# Minibinder variants against an HK97 gp10 family phage protein

The target was an HK97 gp10 family phage protein from Actinorugispora endophytica, possibly a single domain of it.

Target sequence: MQEIGISLASASPDEWKKVHFQCDALVDTANVKFGVVRPGDSRDRTRPSMDVSKKMRELRNGMYSQGKGTWLTDHHIATRPGKYSIDYGTEPDFTIPPVAGSRKLDLQYFPRDDEHIPDWLRRKLQEEKNE

Starting design, an 86-residue minibinder: MLEEAKKILEIPAPKSEEEAQKIINIASKILGKKYGISEYFNLAEEFTQLISNLYEEVEDEEDKELLKEILERAIYAIHYVLKKNQ

The predicted pose of the binder on its target:
């Protein structure tokens, strides 16, 4: 957590207004997006290093809690001056939709009790059964 | 990069571990890495990221659809080998 937050915050203070980092993941899928909003509202997109992806996989594995699964989206937002947030509960925004069965496979490795399956995930699992 | 990835579609959806391994070998070559079976989820994640980046870069809608098929075939091949080695 802090290593990723420190990496995002280590950019020059005068060169950015907001940075955002989002990792959408399942056990067999990952899609990382990193963007910087500069003064004047121009936006840059870059691809994080594979080191960041490895750290996100380790974090995802380490955040598993029995019956509660692990996160499917990790979204870090740093906004000047000094605001920082991390969000885990949003529906993933995969650039390419995961293959059928990927969500079921993820629940095999990171099980969730029924009460911890968000409605959007439940809907996706039902759609895959009907295909 | 796109033309190399398209070679995955020359192999049909695999019905054997040998066919699945051919697809996995193409994906590994594109990524420039060798993966042992214990690293196949790493392979899947890295290949997904690579294909997703290409998907955002290409403008032709037919190529975008091919990229979806390529990723699906590769992930299917990986799942095939993992299931056979449980």
């Amino acid at each position: 957590m802090q290593e990723i937050g420190i990496s995002l915050a280590s950019a020059s203070p005068d060169e950015w207004k907001k940075v955002h980092f989002q990792c959408d993941a399942l056990v067999d899928t990952a899609n990382v997006k990193f963007g910087v909003v500069r003064p004047g509202d121009s936006r840059d997109r870059t691809r994080p290093s594979m080191d960041v992806s490895k750290k996100m996989r380790e974090l995802r594995n380490g955040m598993y809690s029995q019956g509660k699964g692990t996160w499917l989206t990790d979204h870090h937002i740093a906004t000047r001056p000094g605001k920082y947030s991390i969000d885990y509960g949003t529906e993933p925004d995969f650039t390419i939709p995961p293959v059928a069965g990927s969500r079921k496979l993820d629940l095999q490795y990171f099980p969730r009790d029924d009460e911890h399956i968000p409605d959007w995930l439940r809907r996706k699992l039902q759609e895959e059964k009907n295909e | 990069m796109l033309e190399e990835a398209k070679k995955i579609l020359e192999i049909p959806a695999p019905k054997s571990e040998e066919e699945a391994q051919k697809i996995i070998n193409i994906a590994s070559k594109i990524l420039g890495k060798k993966y042992g079976i214990s690293e196949y989820f790493n392979l899947a994640e890295e290949f997904t990221q690579l294909i997703s980046n290409l998907y955002e870069e290409v403008e032709d809608e037919e190529d975008k659809e091919l990229l979806k098929e390529i990723l699906e075939r590769a992930i299917y091949a990986i799942h095939y080998v993992l299931k056979k080695n449980q």

The site combined a stretch of strand and loop around target D28 and A30, a helix carrying target R57, and a loop containing target I96 and V99. The binder faced it with helices 3 and 4. All structures and outcomes below were computed, not measured, and real binding may differ.

Each variant was made from the best design so far, called the parent. Residues belong to the binder unless identified as the target's.

## 1. A44M/I75E

A44 in helix 3 rested against target D28, and I75 in helix 4 against target V99. Predicted binding strength was lower than for the parent. The model could not place the variant reliably. Crowding at 44 or a charge beside the nonpolar valine could have been responsible.

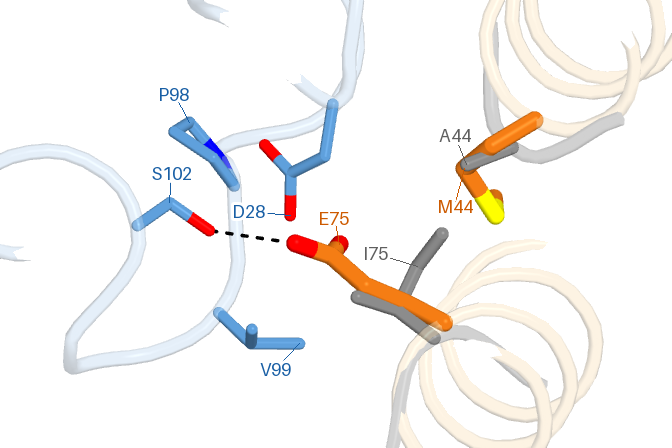
A44M/I75E near target D28 and V99, with old side chains gray, new ones orange and target residues blue. Each close-up shows one of several predicted models, with close polar atoms joined by dashes; the text goes by what most predictions agree on, which may be fewer bonds.

## 2. F41Q/H79Q

F41 in helix 3 lay against target V27, D28, L105 and Y109, while H79 in helix 4 hydrogen-bonded to target D28 and touched L105. Per the model, the pair probably lowered affinity sharply. No dependable pose emerged, though polar glutamine plausibly suited the largely hydrophobic patch around 41 poorly.

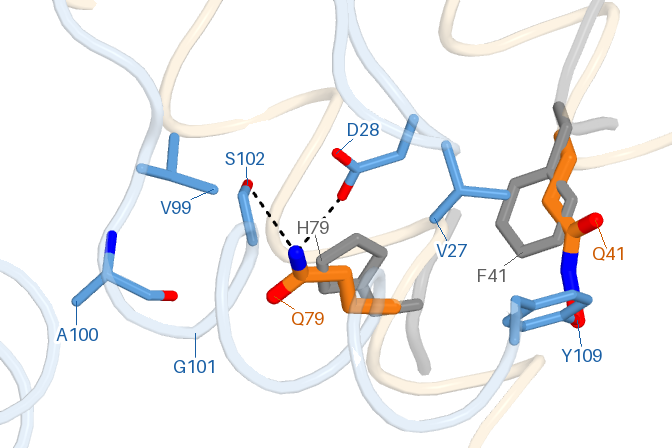
F41Q/H79Q beside target V27, D28, S102 and Y109.

## 3. T48M/Y55F

In helix 3, T48 only grazed target D28, T29 and A30, and Y55 leaned on target T95 and I96. Modelled binding was worse than the parent's. Both substitutions removed a hydroxyl, but the pose was too uncertain to show whether that mattered.

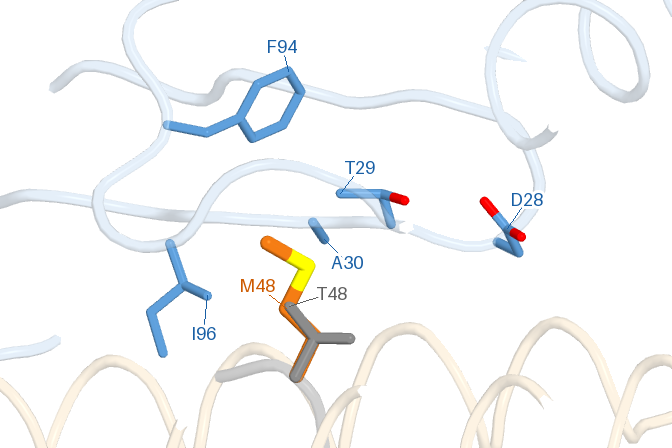
T48M near target D28, T29 and A30.

## 4. E45F/H79R

E45 in helix 3 lay along target D28, T29 and A30 and formed a salt bridge with target R57. H79 held its hydrogen bond to target D28. The predicted affinity far exceeded the parent's, and this variant became the parent.

F45 spread across target A25 through A30, S53 and R57. R79 formed a salt bridge with target D28 and hydrogen bonds to S102 and the A100 backbone. The ring probably buried more surface than glutamate had, while arginine's long, charged side chain tied the acidic loop to a neighboring part of the target. Their separate shares were unknown.

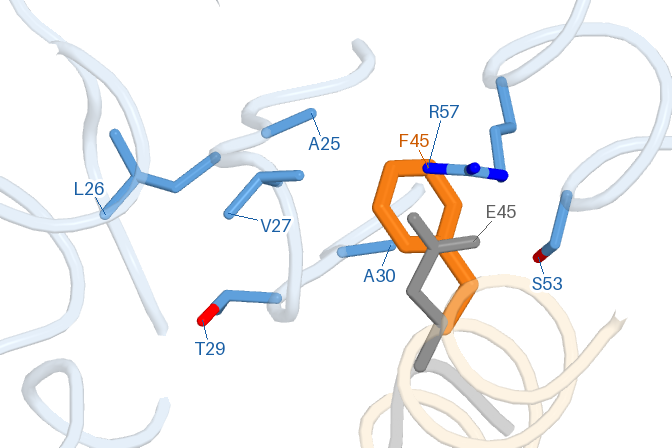
E45F among target A25, V27, A30, S53 and R57.

## 5. I30V/S52N

I30 in helix 2 had no lasting contact with the target, and S52 in helix 3 touched target T95. Binding strength seemed higher than the parent's in the prediction, so both substitutions were carried forward.

V30 stayed off the interface, while N52 hydrogen-bonded to the backbone of target A30. T48 also gained a hydrogen bond, to the target D28 backbone. Asparagine's longer reach was a plausible cause, although an indirect effect of V30 could not be excluded.

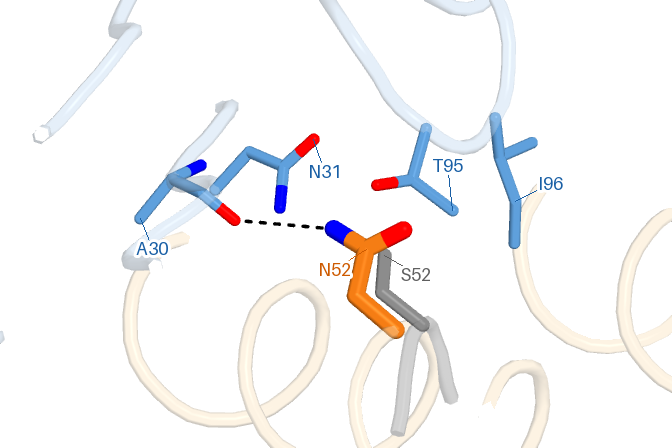
S52N near target A30, N31, T95 and I96.

## 6. Q49N/N52L

Q49 in helix 3 touched target V32 and M50 and hydrogen-bonded to target S53 and the backbone of P48 and S49. N52 bonded to the target A30 backbone. According to the model, the pair probably reduced affinity.

The shorter N49 bonded to the backbone of target A30 and V32 instead, and L52 settled against target N31, T95 and I96. Leucine's side chain cannot hydrogen-bond, so the new packing may not have repaid the lost polar contacts.

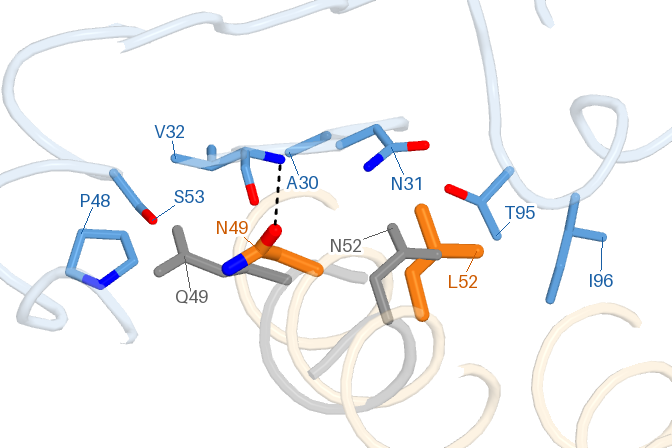
Q49N/N52L beside target A30, V32, S53 and I96.

## 7. I51R/E57Y

In helix 3, I51 brushed target I96, and E57 formed a salt bridge with target R47. Computed binding was far worse than the parent's, and the variant had no trustworthy pose. Arginine at a mostly inward-facing position might have disturbed the binder, but this was conjecture.

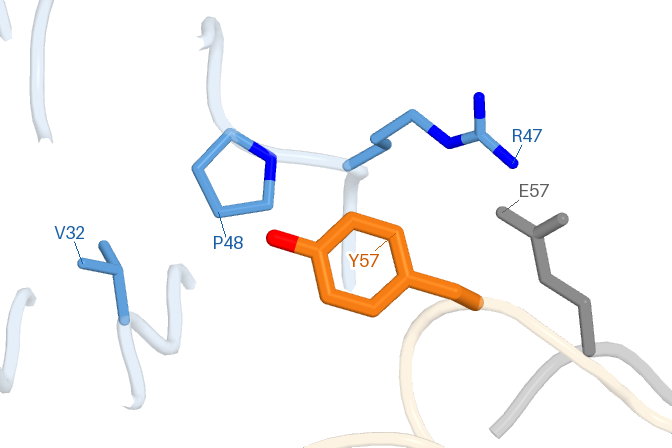
E57Y, laid onto the earlier design's pose, near target V32, R47 and P48.

## 8. T48N/Y76W

T48 touched target T29 and A30 and bonded to the D28 backbone, while Y76 in helix 4 contacted target V99. The expected affinity roughly equalled that of the parent, which was retained. N48 and W76 reproduced the old contacts, suggesting that another small polar residue and another aromatic could fill these roles.

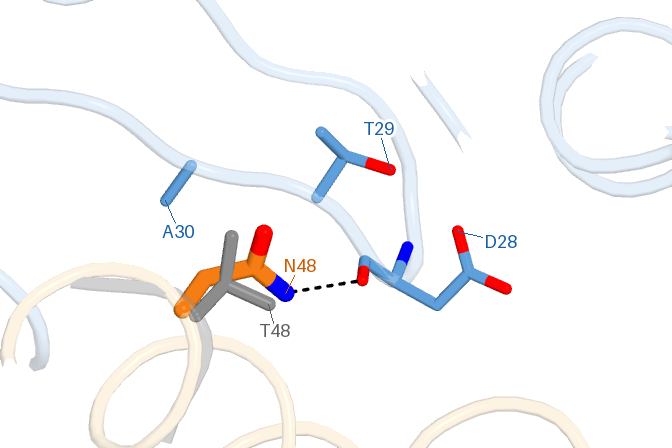
T48N beside target D28, T29 and A30.

## 9. F45V/R79H

F45 covered target A25, V27, T29, A30, S53 and R57. R79 paired with target D28 and bonded to S102 and the A100 backbone. Predicted binding strength fell below the parent's.

V45 no longer reached target A25 or V27. H79 hydrogen-bonded to target D28 but lost the salt bridge and the links to A100 and S102. Both side chains were probably too short for the work of their predecessors.

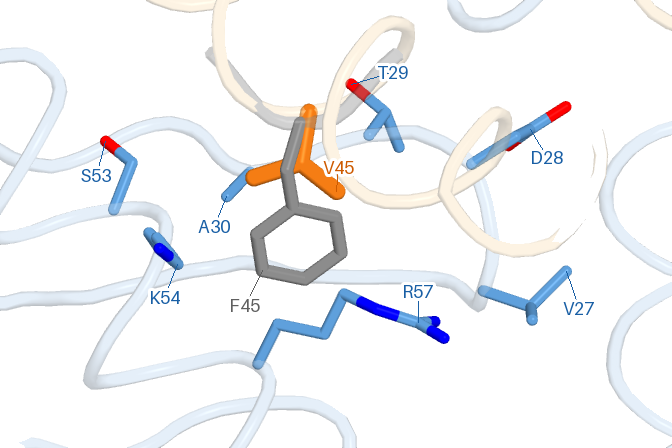
F45V among target V27, A30, S53 and R57.

## 10. F45L/I75L

F45 spanned the surface from target A25 to R57, and I75 touched target V99. The model indicated that this pair probably cut affinity substantially.

L45 lost target A25, V27 and S53, while L75 still met target V99. The hydrogen bond from N42 to target R57 also disappeared. Hydrophobicity alone seemed insufficient at 45, although the altered branching at 75 may have contributed.

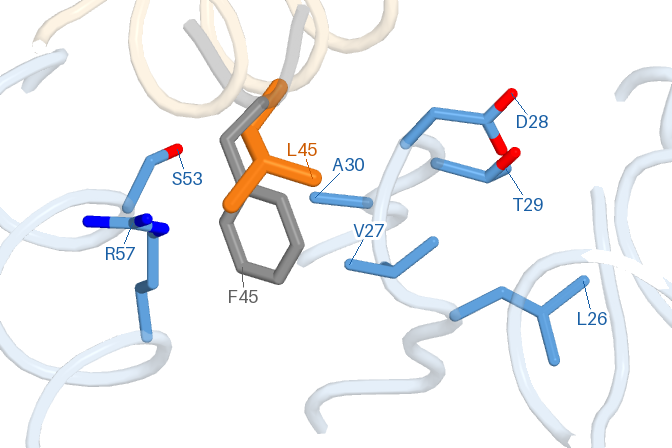
F45L among target V27, A30, S53 and R57.

## 11. E57W/I75K

E57 was paired with target R47, and I75 sat against target V99. Binding was predicted to be worse than the parent's.

W57 lay against target R47 without a salt bridge. K75 kept target V99 and added hydrogen bonds to T29 and the D28 backbone, but F41 and F45 each lost some contact. The new bonds may have come at the expense of neighboring packing.

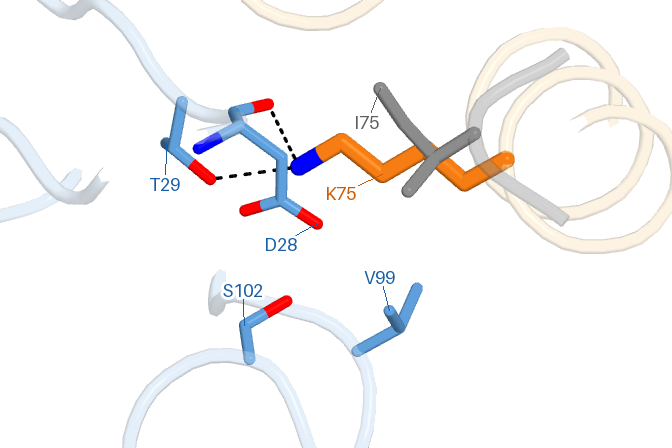
I75K near target D28, T29 and V99.

## 12. F45Y/E57P

F45 occupied the surface between target A25 and R57, and E57 held the salt bridge to target R47. The computed affinity about matched the parent's, and the parent stayed.

Y45 covered similar ground and hydrogen-bonded to the target L26 backbone, while P57 had no persistent target contact. Either aromatic ring apparently suited 45. The salt bridge from 57 looked dispensable, unless tyrosine had offset its loss.

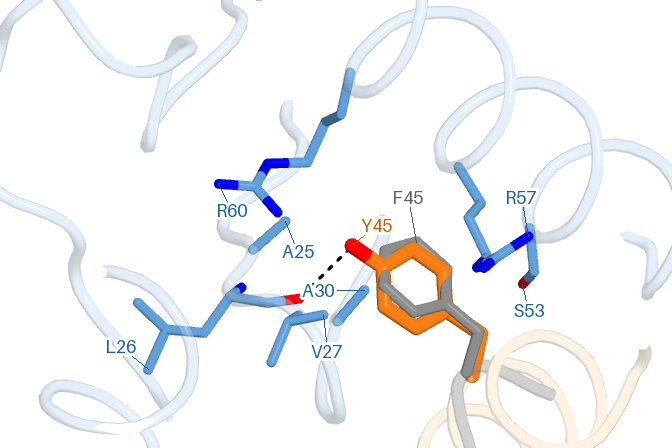
F45Y among target A25, L26, S53 and R57.

## 13. E57D/R79M

E57 paired with target R47, and R79 linked target D28 to A100 and S102. Modelled binding strength was far lower than the parent's.

D57 preserved its salt bridge, whereas M79 merely touched target D28 and L105. That pointed to the loss of arginine's charge and hydrogen bonds as the likelier cause.

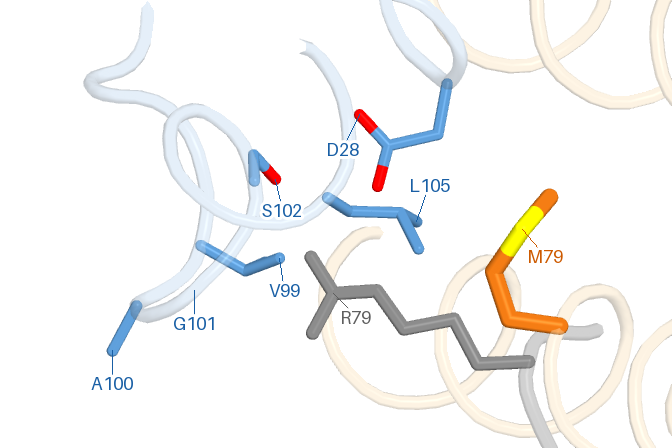
R79M near target D28, A100, S102 and L105.

## 14. E57R/Y76D

E57 complemented the charge of target R47, and Y76 rested on target V99. Per the model, these substitutions probably weakened affinity greatly.

R57 of the binder put a positive charge close to target R47, and D76 scarcely reached target V99. Repulsion and the loss of aromatic cover over the valine were both plausible causes.

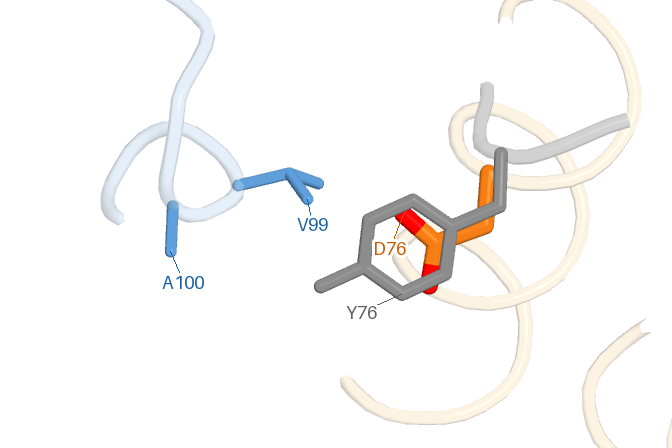
Y76D beside target V99 and A100.

## 15. F41L/L71N

F41 contacted target V27, D28, R57, L105 and Y109, and L71 in helix 4 touched target I96. Predicted binding was better than the parent's, making this the new parent.

L41 kept only target Y109, and N71 just skimmed target I96 and V99. Meanwhile, T48 and Q49 gained hydrogen bonds to the target A30 backbone. Smaller or less hydrophobic side chains may have let helix 3 settle differently, but their own contacts did not explain the gain.

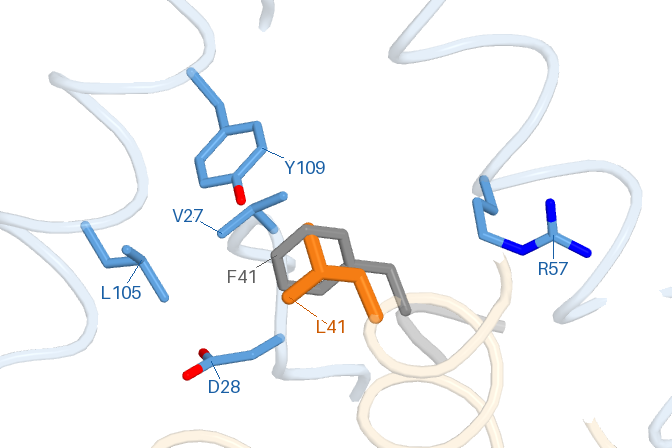
F41L near target V27, D28, L105 and Y109.

## 16. L41K/E56A

L41 touched target Y109. E56 in helix 3 formed a salt bridge with target R45 and a hydrogen bond with target T95. The expected affinity trailed the parent's by a wide margin.

K41 lay against target V27 and Y109, while A56 made no steady contact. Losing the glutamate's polar links probably hurt, and so might a charge on the hydrophobic patch.

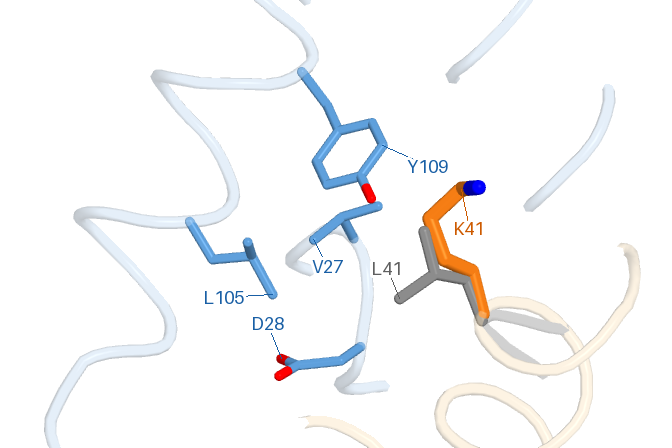
L41K near target V27, L105 and Y109.

## 17. L41V/N42K

L41 met target Y109, and its neighbor N42 hydrogen-bonded to target R57. Binding strength seemed level with the parent's in the prediction, and neither substitution was kept.

V41 touched target V27, D28 and Y109, and K42 stayed against target R57 without the hydrogen bond. A smaller hydrophobic residue appeared adequate at 41, and the bond from 42 appeared optional.

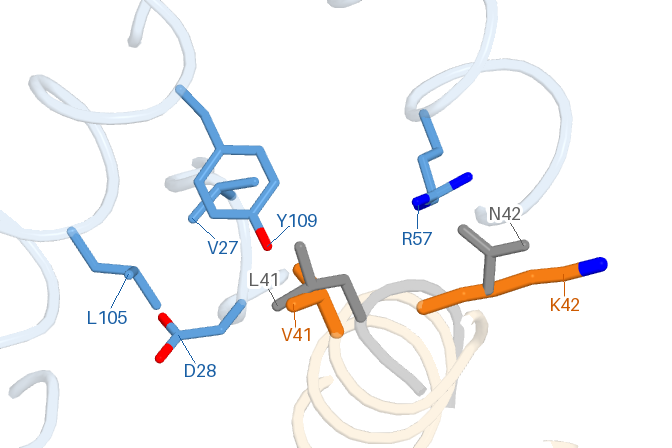
L41V/N42K near target V27, R57 and Y109.

## 18. N71L/E72K

In helix 4, N71 lightly touched target I96 and V99, and E72 lay against target V99. In the model, the pair probably left affinity unchanged, so the parent remained.

L71 regained contact with target I96, and K72 still touched target V99, which has no charge to favor either sign. Restoring leucine at no evident cost hinted that F41L had mattered more in variant 15, though E72K clouded the comparison.

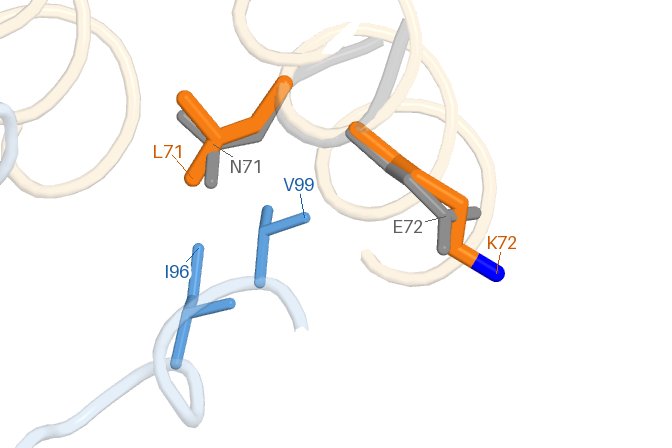
N71L/E72K beside target I96 and V99.

## 19. N42E/N71V

N42 bonded to target R57, and N71 sat at the fringe of target I96 and V99. Computed binding was on par with the parent's, and the substitutions were not adopted.

E42 formed a salt bridge with target K54 and still touched R57, while V71 remained marginal. An exposed salt bridge competes with water, which may explain why it brought no evident gain.

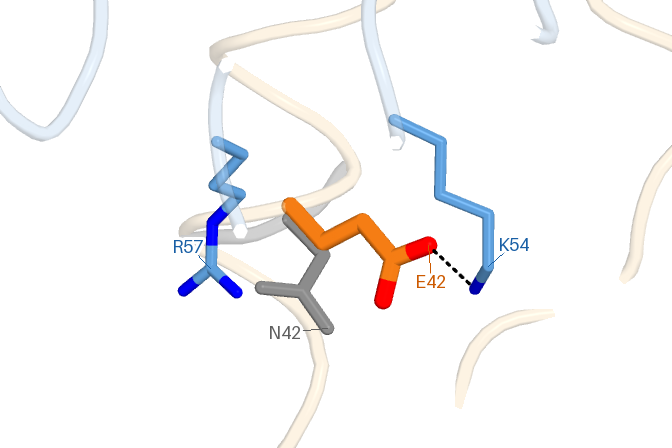
N42E near target K54 and R57.

## The final design

The best design was variant 15, carrying I30V/F41L/E45F/S52N/L71N/H79R. It was predicted to bind far better than the starting design, with a confidently modelled interface.

Final sequence: MLEEAKKILEIPAPKSEEEAQKIINIASKVLGKKYGISEYLNLAFEFTQLINNLYEEVEDEEDKELLKEINERAIYAIRYVLKKNQ

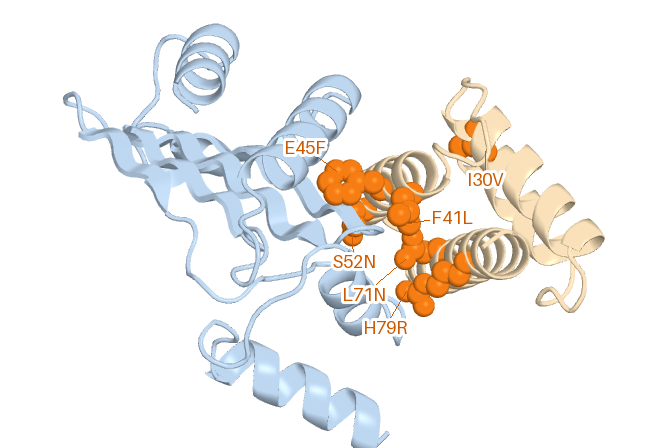
The whole final complex, with the target pale blue, the binder pale orange and side chains that differ from the start as orange spheres.

## What the target wants from a binder

Because substitutions came in pairs, preferences at single positions remained inferences. The predictions most clearly favored an aromatic ring at 45, covering target A25, A30, S53 and R57, and arginine at 79, joining target D28 to A100 and S102. Variants that put an aliphatic residue at 45 or replaced R79 all fared worse.

Along helix 3, they favored polar residues at 48, 49 and 52 able to hydrogen-bond to the target backbone around A30, and glutamate at 56 facing target R45 and T95. Position 41 suited a modest hydrophobic residue such as leucine or valine beside target Y109. In helix 4, isoleucine at 75 and an aromatic at 76 were favored against target V99. Positions 42, 71 and 72 appeared tolerant.

The predictions argued against glutamine or lysine at 41, charged residues at 75, aspartate at 76 and a positive charge facing target R47. Extra hydrogen bonds or salt bridges did not reliably raise predicted affinity.